Client: The target is TlpA family protein disulfide reductase from Halieaceae, and the stretch shown may be only one domain of it.
Target sequence: MRARTVILLLLILAGCSPAPPPGKRLELDQLRGQWVLINYWATWCKPCRQEIPELNALASQYPEVAVLGVNFDGSLGEQLAQEVREMGIAFPVLEEDPAAALGVERPAVLPTTLVIDPQGLLRPALVGPQTLASLALASGQKKPAQGAGDSGVAHEN
Starting binder, a nanobody: QVQLQESGGGLVQAGGSLRLSCAASGRTFGINAVGWFRKAPGKEREFVAAIHLILNEIYYADSVKGRFAFSRDNAKNTVYLQMNSLKPEDTAVYYCVARRSSGPIKPKPSEYGYWGQGTQVTVSS

In silico complex, binder last:
Amino acid sequence: MRARTVILLLLILAGCSPAPPPGKRLELDQLRGQWVLINYWATWCKPCRQEIPELNALASQYPEVAVLGVNFDGSLGEQLAQEVREMGIAFPVLEEDPAAALGVERPAVLPTTLVIDPQGLLRPALVGPQTLASLALASGQKKPAQGAGDSGVAHEN
Amino acid sequence: QVQLQESGGGLVQAGGSLRLSCAASGRTFGINAVGWFRKAPGKEREFVAAIHLILNEIYYADSVKGRFAFSRDNAKNTVYLQMNSLKPEDTAVYYCVARRSSGPIKPKPSEYGYWGQGTQVTVSS
């Protein structure tokens, strides 16, 4: 009875106290002021493999857009690092699934890319494989032609 | 744009400690990495430590792991570098650096578009 009571109290304290952070996780306060794309992928997902070069190109060509990945299967540590290399991912990958923190359900279809605007609002998710052009449009990096807008750099139109 | 202001440098005996601060001001939204480089006379600029602000993950150069600790105060737009067990080899000008890119942290000076003025750290034997 006494030993079980001590174990119960330790379990309650361990469950209530902040554990060491599990690893790379989404910092919500940092998302404001930029477009954020969060791509869900898995090693068994052939369309994911096909689109990842397009996401790499977005991250390289539009560095003002934050591009992040999430392994759908929840791999961690060295296994995740190996899978990132295998998939050819050149953008950072979270270790903690951000869906709960964002207040959304995990994607049911892969690939799916979550889109967060600079005000921190979720925009419609991109379901299915994307291209550099569709990613740039969805992340505010391309505008429809005919804009009379003053852009000091017209590269994005 | 973004201005970075370092403080906390100085002269210290070997084995001692210093804490560097870097306060960011200006258009700080969308800064996704902040860190430290150092330059000793006759040497290239050397990566020391950085944080990826979206991932909340800190990276250290091998030469400082276990001795230096990086931290931040988001409310003050300030990062800190606690430098313990200092060695004469740590003598350098320390620069606070920042960038907007969300890519992986790289130890290359050209990856960082914003640089502070630097603060001198001198470790005497």
Every structure here, and every gain, loss or neutral result, is a computational estimate and not a laboratory measurement.

Client: The first round changes one residue in CDR3, the long third binding loop. Would G103A be a step backward for this binder?

Consultant: No, a step forward, by the predictions. Residues are numbered sequentially along each chain. G103 only grazes the target's P92, and A103 does much the same. The visible gain is next door, where the binder's P104 now packs against the target's F91 as well as P92. The added methyl group may favor that arrangement, though this is an inference. G103A is carried forward, so the incumbent now has A103.

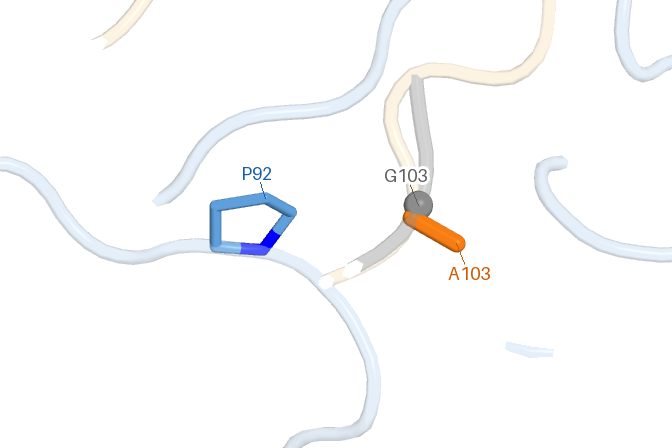
Close-up of G103A, with the old side chain gray, the new one orange and the target's P92 blue. Each close-up shows one of several predicted models, with close polar atoms joined by dashes; the description keeps to bonds found in a majority of the models.

Client: Next is a position in CDR2, the second binding loop. Up, down, or flat: predicted binding after L53F?

Consultant: Down, and by a large margin. L53 rests against the target's Q30, and F53 still does. What disappears is a neighboring contact: the binder's H52 no longer packs on the target's P92. Phenylalanine is bulkier than leucine, so it may be crowding that part of the loop. The incumbent stays as it was, with L53.

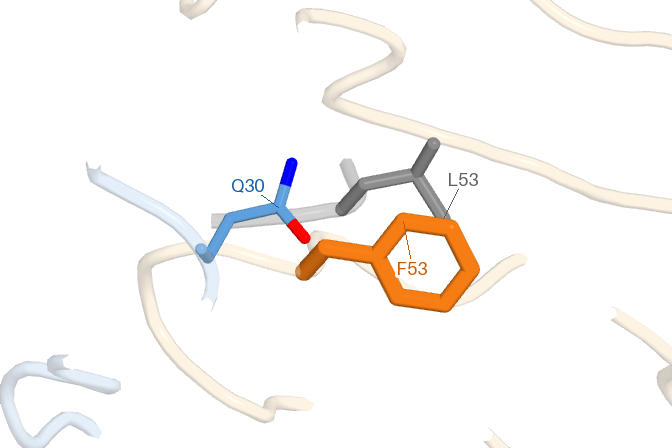
Close-up of L53F beside the target's Q30.

Client: This round combines four substitutions: R27K in CDR1, I54L in CDR2, and S102I and P104Q in CDR3. If you tried them together in the binder, what outcome for predicted binding would you anticipate?

Consultant: A steep decline. In the incumbent, S102 packs on the target's A66 and its side chain hydrogen-bonds to the backbone of V67. I102 keeps A66 and reaches P92, but its hydrocarbon side chain cannot make that hydrogen bond. P104 leaves F91 and P92, and Q104 merely brushes K24. H52 loses P92 too. L54 keeps the backbone pairing with E27, and residue 27 has no steady contact either way. New contacts from the binder's L55 and N56 to the target's R25 don't make up the difference. The lost polar and proline contacts may matter, but the round cannot assign blame to any one substitution. The incumbent is unchanged.

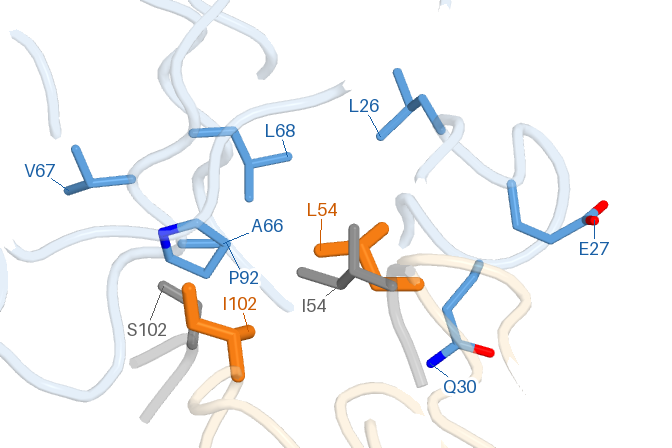
Close-up of I54L and S102I, with the target's E27, Q30, A66, V67 and P92 among the residues drawn.

Client: Another four together: N32Q in CDR1, N56G and E57K in CDR2, and S102G in CDR3. For predicted binding to the target, is this variant an upgrade or a downgrade?

Consultant: A downgrade, and a large one. The model no longer settles on a trustworthy placement for the binder, so there are no new contacts to interpret. At stake were N32's hydrogen bonds to the target's Q30 and Q34, N56's packing on E27, E57's packing on K24, and S102's contacts with A66 and V67. Glycine has no side chain to replace what N56 and S102 offered, which may contribute. The four changes cannot be separated, and the incumbent stands.

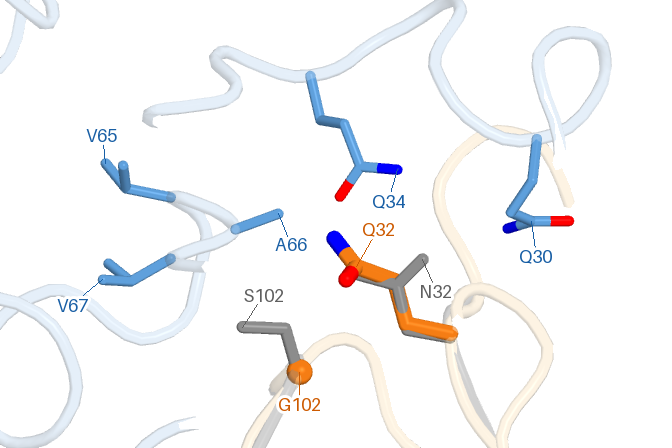
Close-up of N32Q and S102G, the variant laid onto the earlier design's pose, with the target's Q30, Q34, A66 and V67 among the residues drawn.

Client: Now a single change in CDR2. I'd welcome your opinion on whether I54T pushes the predicted affinity of the binder up or down.

Consultant: Down, sharply. I54 packs on the target's Q30 and L68, while its backbone pairs with the backbone of E27. With T54, the model has no placement it trusts. Threonine is smaller and more polar than isoleucine, so it probably offers less to a greasy neighbor such as L68. Because this substitution was made alone, the predicted loss belongs to it. I54 remains in the incumbent.

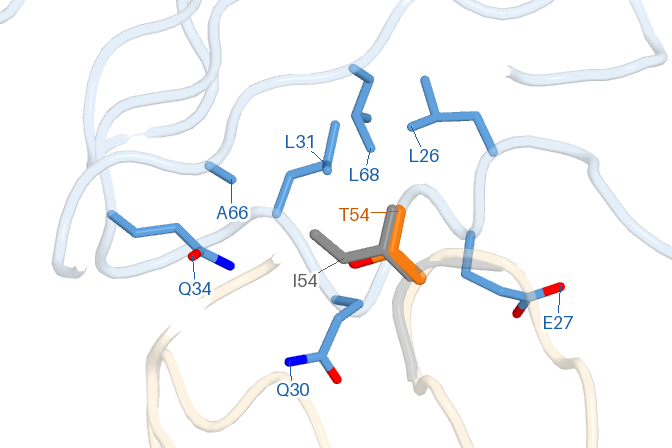
Close-up of I54T, the variant laid onto the earlier design's pose, with the target's E27, Q30 and L68 among the residues drawn.

Client: Over to CDR1, the first binding loop. Would you keep the I31P variant or drop it?

Consultant: Drop it; predicted binding suffers, though less severely than in the large losses so far. The contacts don't explain why. I31 uses its backbone to hydrogen-bond with the target's Q30, and P31 is modelled doing the same. The binder's L55 even gains packing on the target's L94. The incumbent keeps I31.

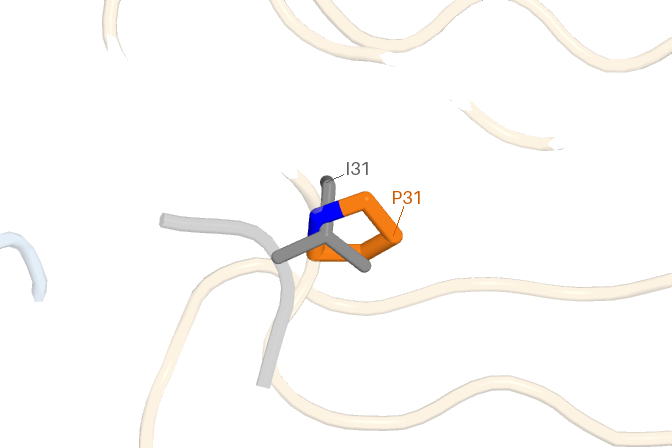
Close-up of I31P, where no target residue is close enough to be drawn.

Client: Four substitutions again: N32Y in CDR1, L53T in CDR2, and R100I and S101Y in CDR3. Would that set be a step backward for this binder?

Consultant: Yes, predicted binding worsens greatly, and the modelled pose is no longer reliable. N32 had been hydrogen-bonding to the target's Q30 and Q34, and L53 had been packing on Q30. R100 and S101 were minor players, lightly touching the target around P63 and E64. Exchanging the compact N32 for a large aromatic residue is one plausible source of trouble, but the round doesn't isolate it. Nothing is carried forward.

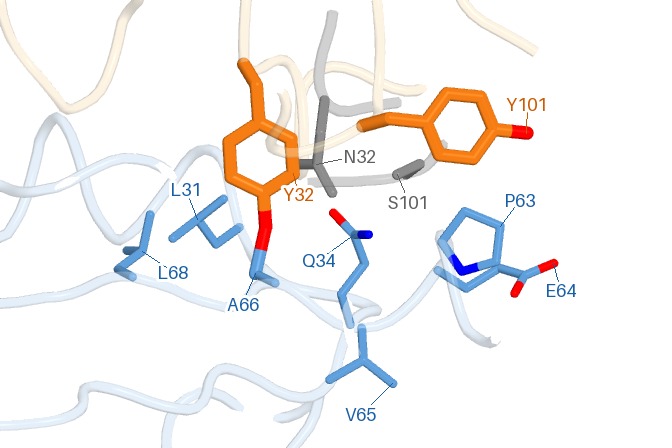
Close-up of N32Y and S101Y, with the target's Q34, P63, E64 and A66 among the residues drawn.

Client: Up, down, or flat: predicted binding after N32V, L55G, E57Q and P104S, made together across all three loops?

Consultant: Down, again by a wide margin, with no dependable placement. Every one of these positions had work to do. N32 hydrogen-bonds to the target's Q30 and Q34, L55 packs on K24 and P92, E57 packs on K24, and P104 packs on F91 and P92. Valine cannot supply N32's side-chain hydrogen bonds, and glutamine lacks glutamate's negative charge. Either could contribute, as could the other two, so the cause stays open. The incumbent is untouched.

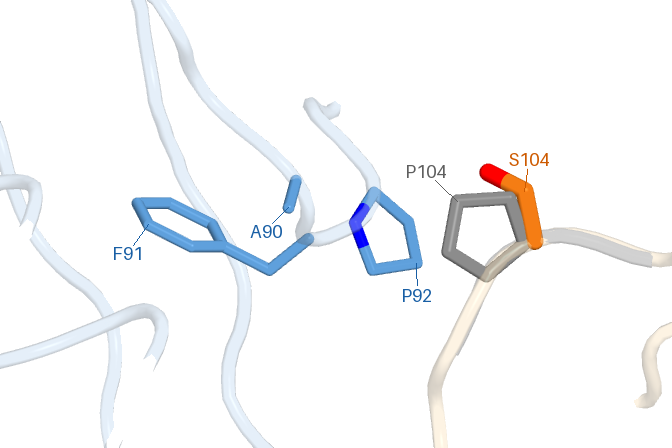
Close-up of P104S, the variant laid onto the earlier design's pose, with the target's A90, F91 and P92.

Client: The next set is H52Y, I54K and Y59D in CDR2, with S102M in CDR3. If you tried it in the binder, what outcome for predicted binding would you anticipate?

Consultant: A large decline, with the pose lost once more. H52 had packed on the target's P92, I54 on Q30 and L68, and S102 on A66, with its hydrogen bond to V67's backbone. Y59 had only a faint contact with K24. I54K puts a positive charge where a greasy side chain had faced L68, which looks unfavorable. That remains an inference, since three other residues changed with it. The incumbent holds.

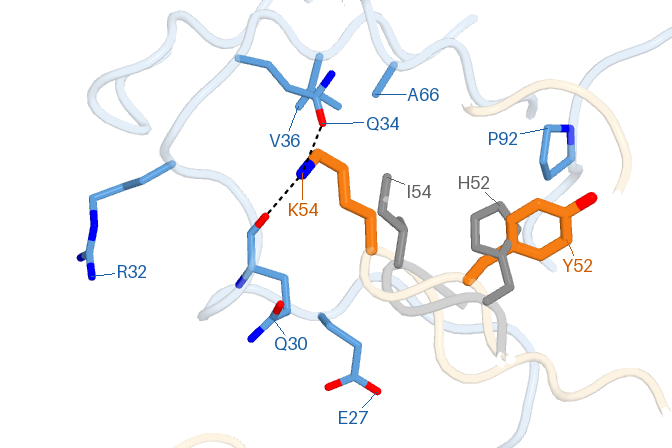
Close-up of H52Y and I54K, with the target's E27, Q30, A66 and P92 among the residues drawn.

Client: For predicted binding to the target, is the variant with I31L, N32Y, E57T and S102W an upgrade or a downgrade? The first two lie in CDR1, the others in CDR2 and CDR3.

Consultant: A downgrade, and a big one, with no pose worth trusting. I31's backbone contact with the target's Q30, N32's hydrogen bonds to Q30 and Q34, E57's packing on K24 and S102's contacts with A66 and V67 can no longer be relied on. Tyrosine and tryptophan are much larger than the asparagine and serine they replace, so crowding is possible. No single culprit can be named, and the incumbent continues.

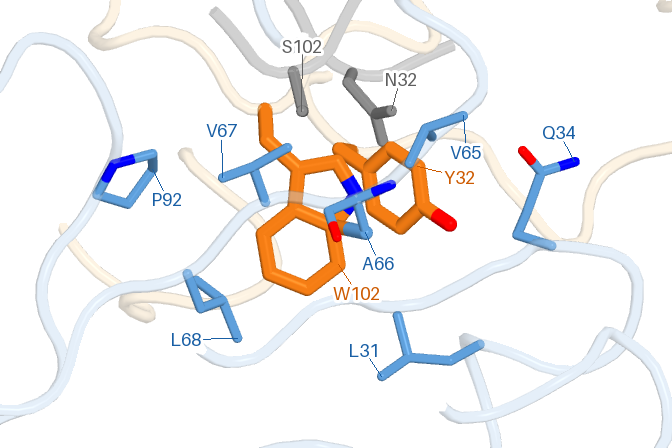
Close-up of N32Y and S102W, with the target's Q34, A66, V67 and P92 among the residues drawn.

Client: Here is one CDR2 change by itself. I'd welcome your opinion on whether E57K pushes the predicted affinity of the binder up or down.

Consultant: Down, by a lot. E57 packs against the target's K24, a negative side chain beside a positive one. K57 puts two positive charges in the same neighborhood, and they would be expected to repel. The model finds no confident arrangement for the variant. This time the substitution stands alone, so the predicted loss is its own. E57 stays.

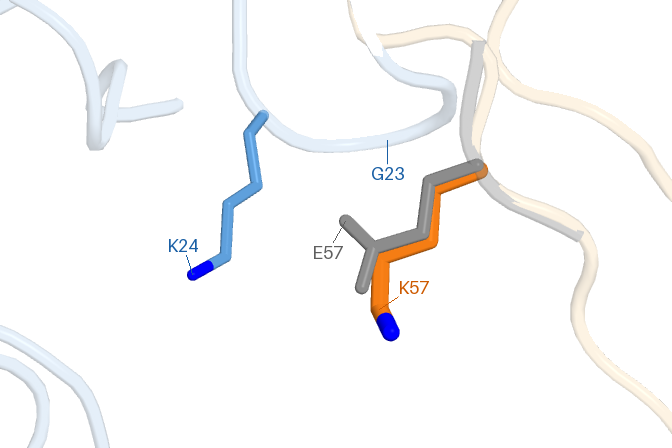
Close-up of E57K, with the target's G23 and K24.

Client: Would you keep the I54L variant or drop it?

Consultant: Keep it; predicted binding improves. L54 repeats the contacts of I54: packing on the target's Q30 and L68, and backbone pairing with E27. The two side chains are the same size and equally greasy, differing only in where they branch, so the contacts don't say where the gain comes from. The same substitution sat in an earlier losing set, which now makes it an unlikely cause of that loss. The incumbent now carries A103 and L54.

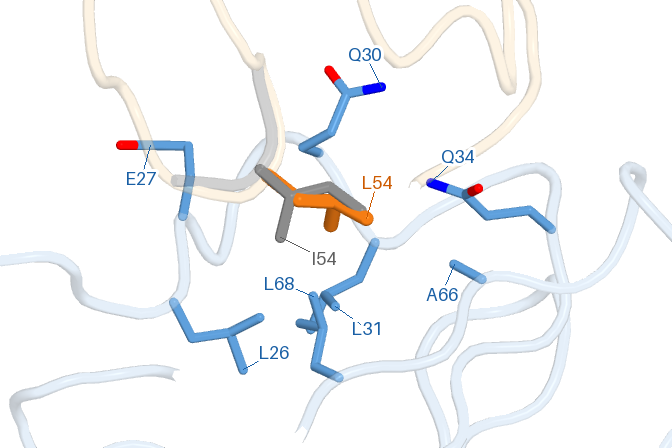
Close-up of I54L, with the target's E27, Q30 and L68 among the residues drawn.

Client: On that new incumbent, would F29I, L53I, L55V and S102D together be a step backward for this binder? They span all three loops.

Consultant: Yes, predicted binding falls heavily. Some contacts look healthy: D102 still packs on the target's A66 and hydrogen-bonds to V67's backbone, I53 still sits on Q30, and I29 packs on G33. V55 gives up K24 and P92 but packs on L94 and pairs through its backbone with R25. The visible damage is in CDR1, where I31 and N32 both lose their hydrogen bonds to Q30. That may account for part of the drop, but which substitution causes it is unclear. The incumbent is retained.

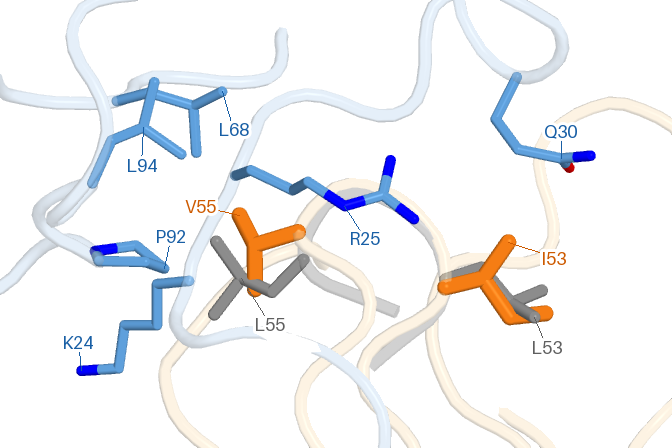
Close-up of L53I and L55V, with the target's K24, R25, Q30 and L94 among the residues drawn.

Client: Up, down, or flat: predicted binding after F29Y and G30Q in CDR1 plus R100Y and A103V in CDR3?

Consultant: Down, plainly but not drastically. The contacts don't reveal why, because several of them grow. Y29 packs on the target's G33, which F29 only skimmed. Q30 of the binder now touches the target's E64, and V103 grazes A59 and A90 along with P92. Y100 makes the same light contacts with P63 and E64 as R100 did. The set is not adopted.

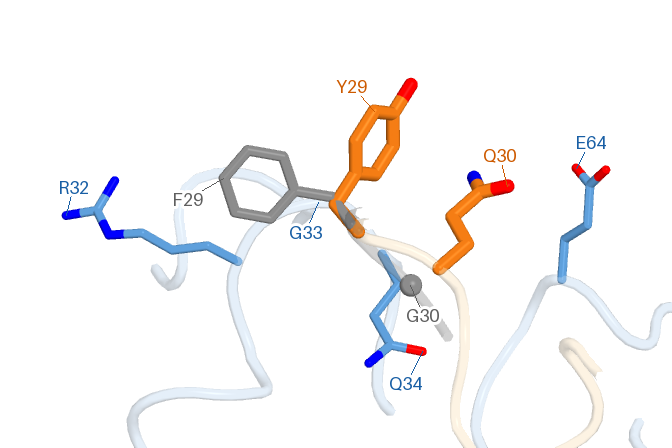
Close-up of F29Y and G30Q, with the target's R32, G33, Q34 and E64.

Client: If you tried F29G, L55V, S110E and G113D in the binder, what outcome for predicted binding would you anticipate? Those are one change in CDR1, one in CDR2 and two late in CDR3.

Consultant: An improvement. The clearest change is at position 55. L55 packs on the target's K24 and P92, whereas V55 packs on K24, L68 and L94 and adds a backbone pairing with R25. L54 also picks up L26. G29 touches R32 and G33 as lightly as F29 did, and neither E110 nor D113 has a steady target contact. The extra contacts around V55 may help, but the round doesn't prove it. All four substitutions join the incumbent.

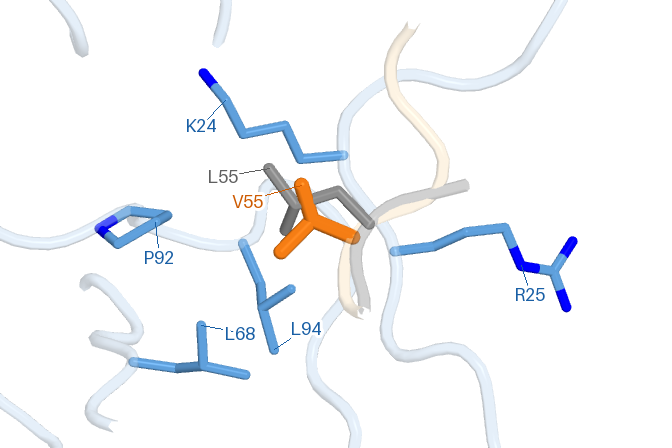
Close-up of L55V, with the target's K24, R25, L68, P92 and L94.

Client: For predicted binding to the target, is the P104L variant an upgrade or a downgrade?

Consultant: A downgrade, and a large one, even though the modelled contacts increase. P104 packs on the target's F91 and P92. L104 keeps both, adds A90 and gains a backbone pairing with it. Nothing in that list explains the loss, and it warns against judging a design by the number of its contacts. P104 stays in the incumbent.

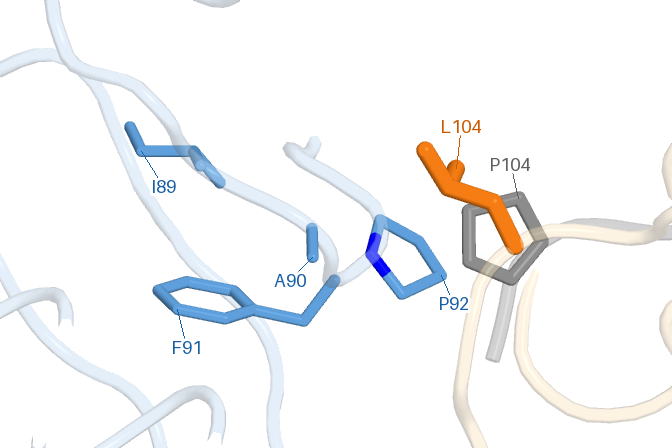
Close-up of P104L, with the target's I89, A90, F91 and P92.

Client: Back to CDR2. I'd welcome your opinion on whether L54Y pushes the predicted affinity of the binder up or down.

Consultant: Down, strongly. L54 packs on the target's L26, Q30 and L68 and pairs through its backbone with E27. With Y54, no placement is convincing. Tyrosine is larger than leucine and carries a polar hydroxyl, so it probably suits this greasy spot less well. The incumbent keeps L54.

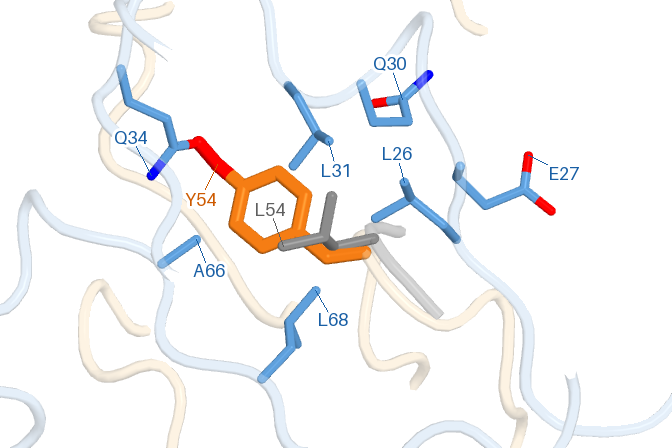
Close-up of L54Y, with the target's L26, E27, Q30 and L68 among the residues drawn.

Client: Which design ends up on top?

Consultant: The incumbent from the round that brought in V55. Relative to the starting binder it carries F29G, I54L, L55V, G103A, S110E and G113D. It is predicted to be far better than the start, and its interface is modelled with confidence.
Final design: QVQLQESGGGLVQAGGSLRLSCAASGRTGGINAVGWFRKAPGKEREFVAAIHLLVNEIYYADSVKGRFAFSRDNAKNTVYLQMNSLKPEDTAVYYCVARRSSAPIKPKPEEYDYWGQGTQVTVSS

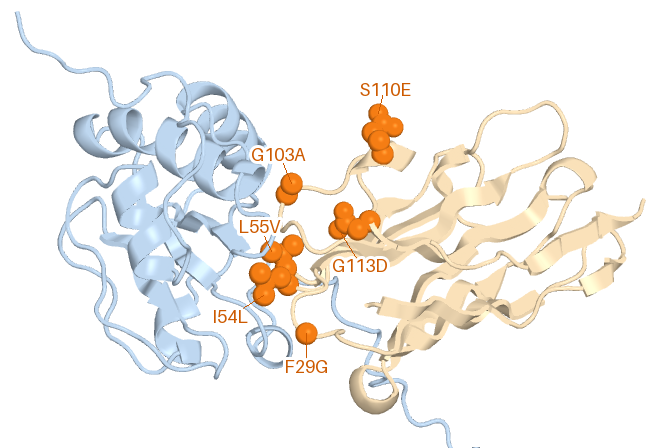
The whole final complex, with the target pale blue, the binder pale orange and the side chains that differ from the start shown as orange spheres.

Client: So what does this target want from a binder?

Consultant: The predictions favor a greasy, mid-sized side chain at binder position 54, beside the target's L26, Q30 and L68. Leucine does better than isoleucine there, while threonine and tyrosine each fail alone. Next to it, L53 on the target's Q30 is best left alone, since phenylalanine costs a great deal. At 55, valine belongs to the best design, but it also appears in a losing set, so its support is tentative.

Position 57 favors a negative charge facing the target's K24, and the final model shows a salt bridge there. Lysine is the clear thing to avoid. In CDR3, proline at 104 suits the target's F91 and P92, and even leucine, with more contacts, is predicted to be much worse. Alanine at 103 is a modest change that helps.

Other advice is softer. N32, with its hydrogen bonding to the target's Q34, and S102, with its contacts to A66 and V67's backbone, are worth keeping: every set that altered either one lost, but neither was tested alone. I31 is also better kept than changed to proline, for reasons the contacts don't show. Glycine at 29 and the acidic residues at 110 and 113 arrived together with V55, so their separate value is unknown.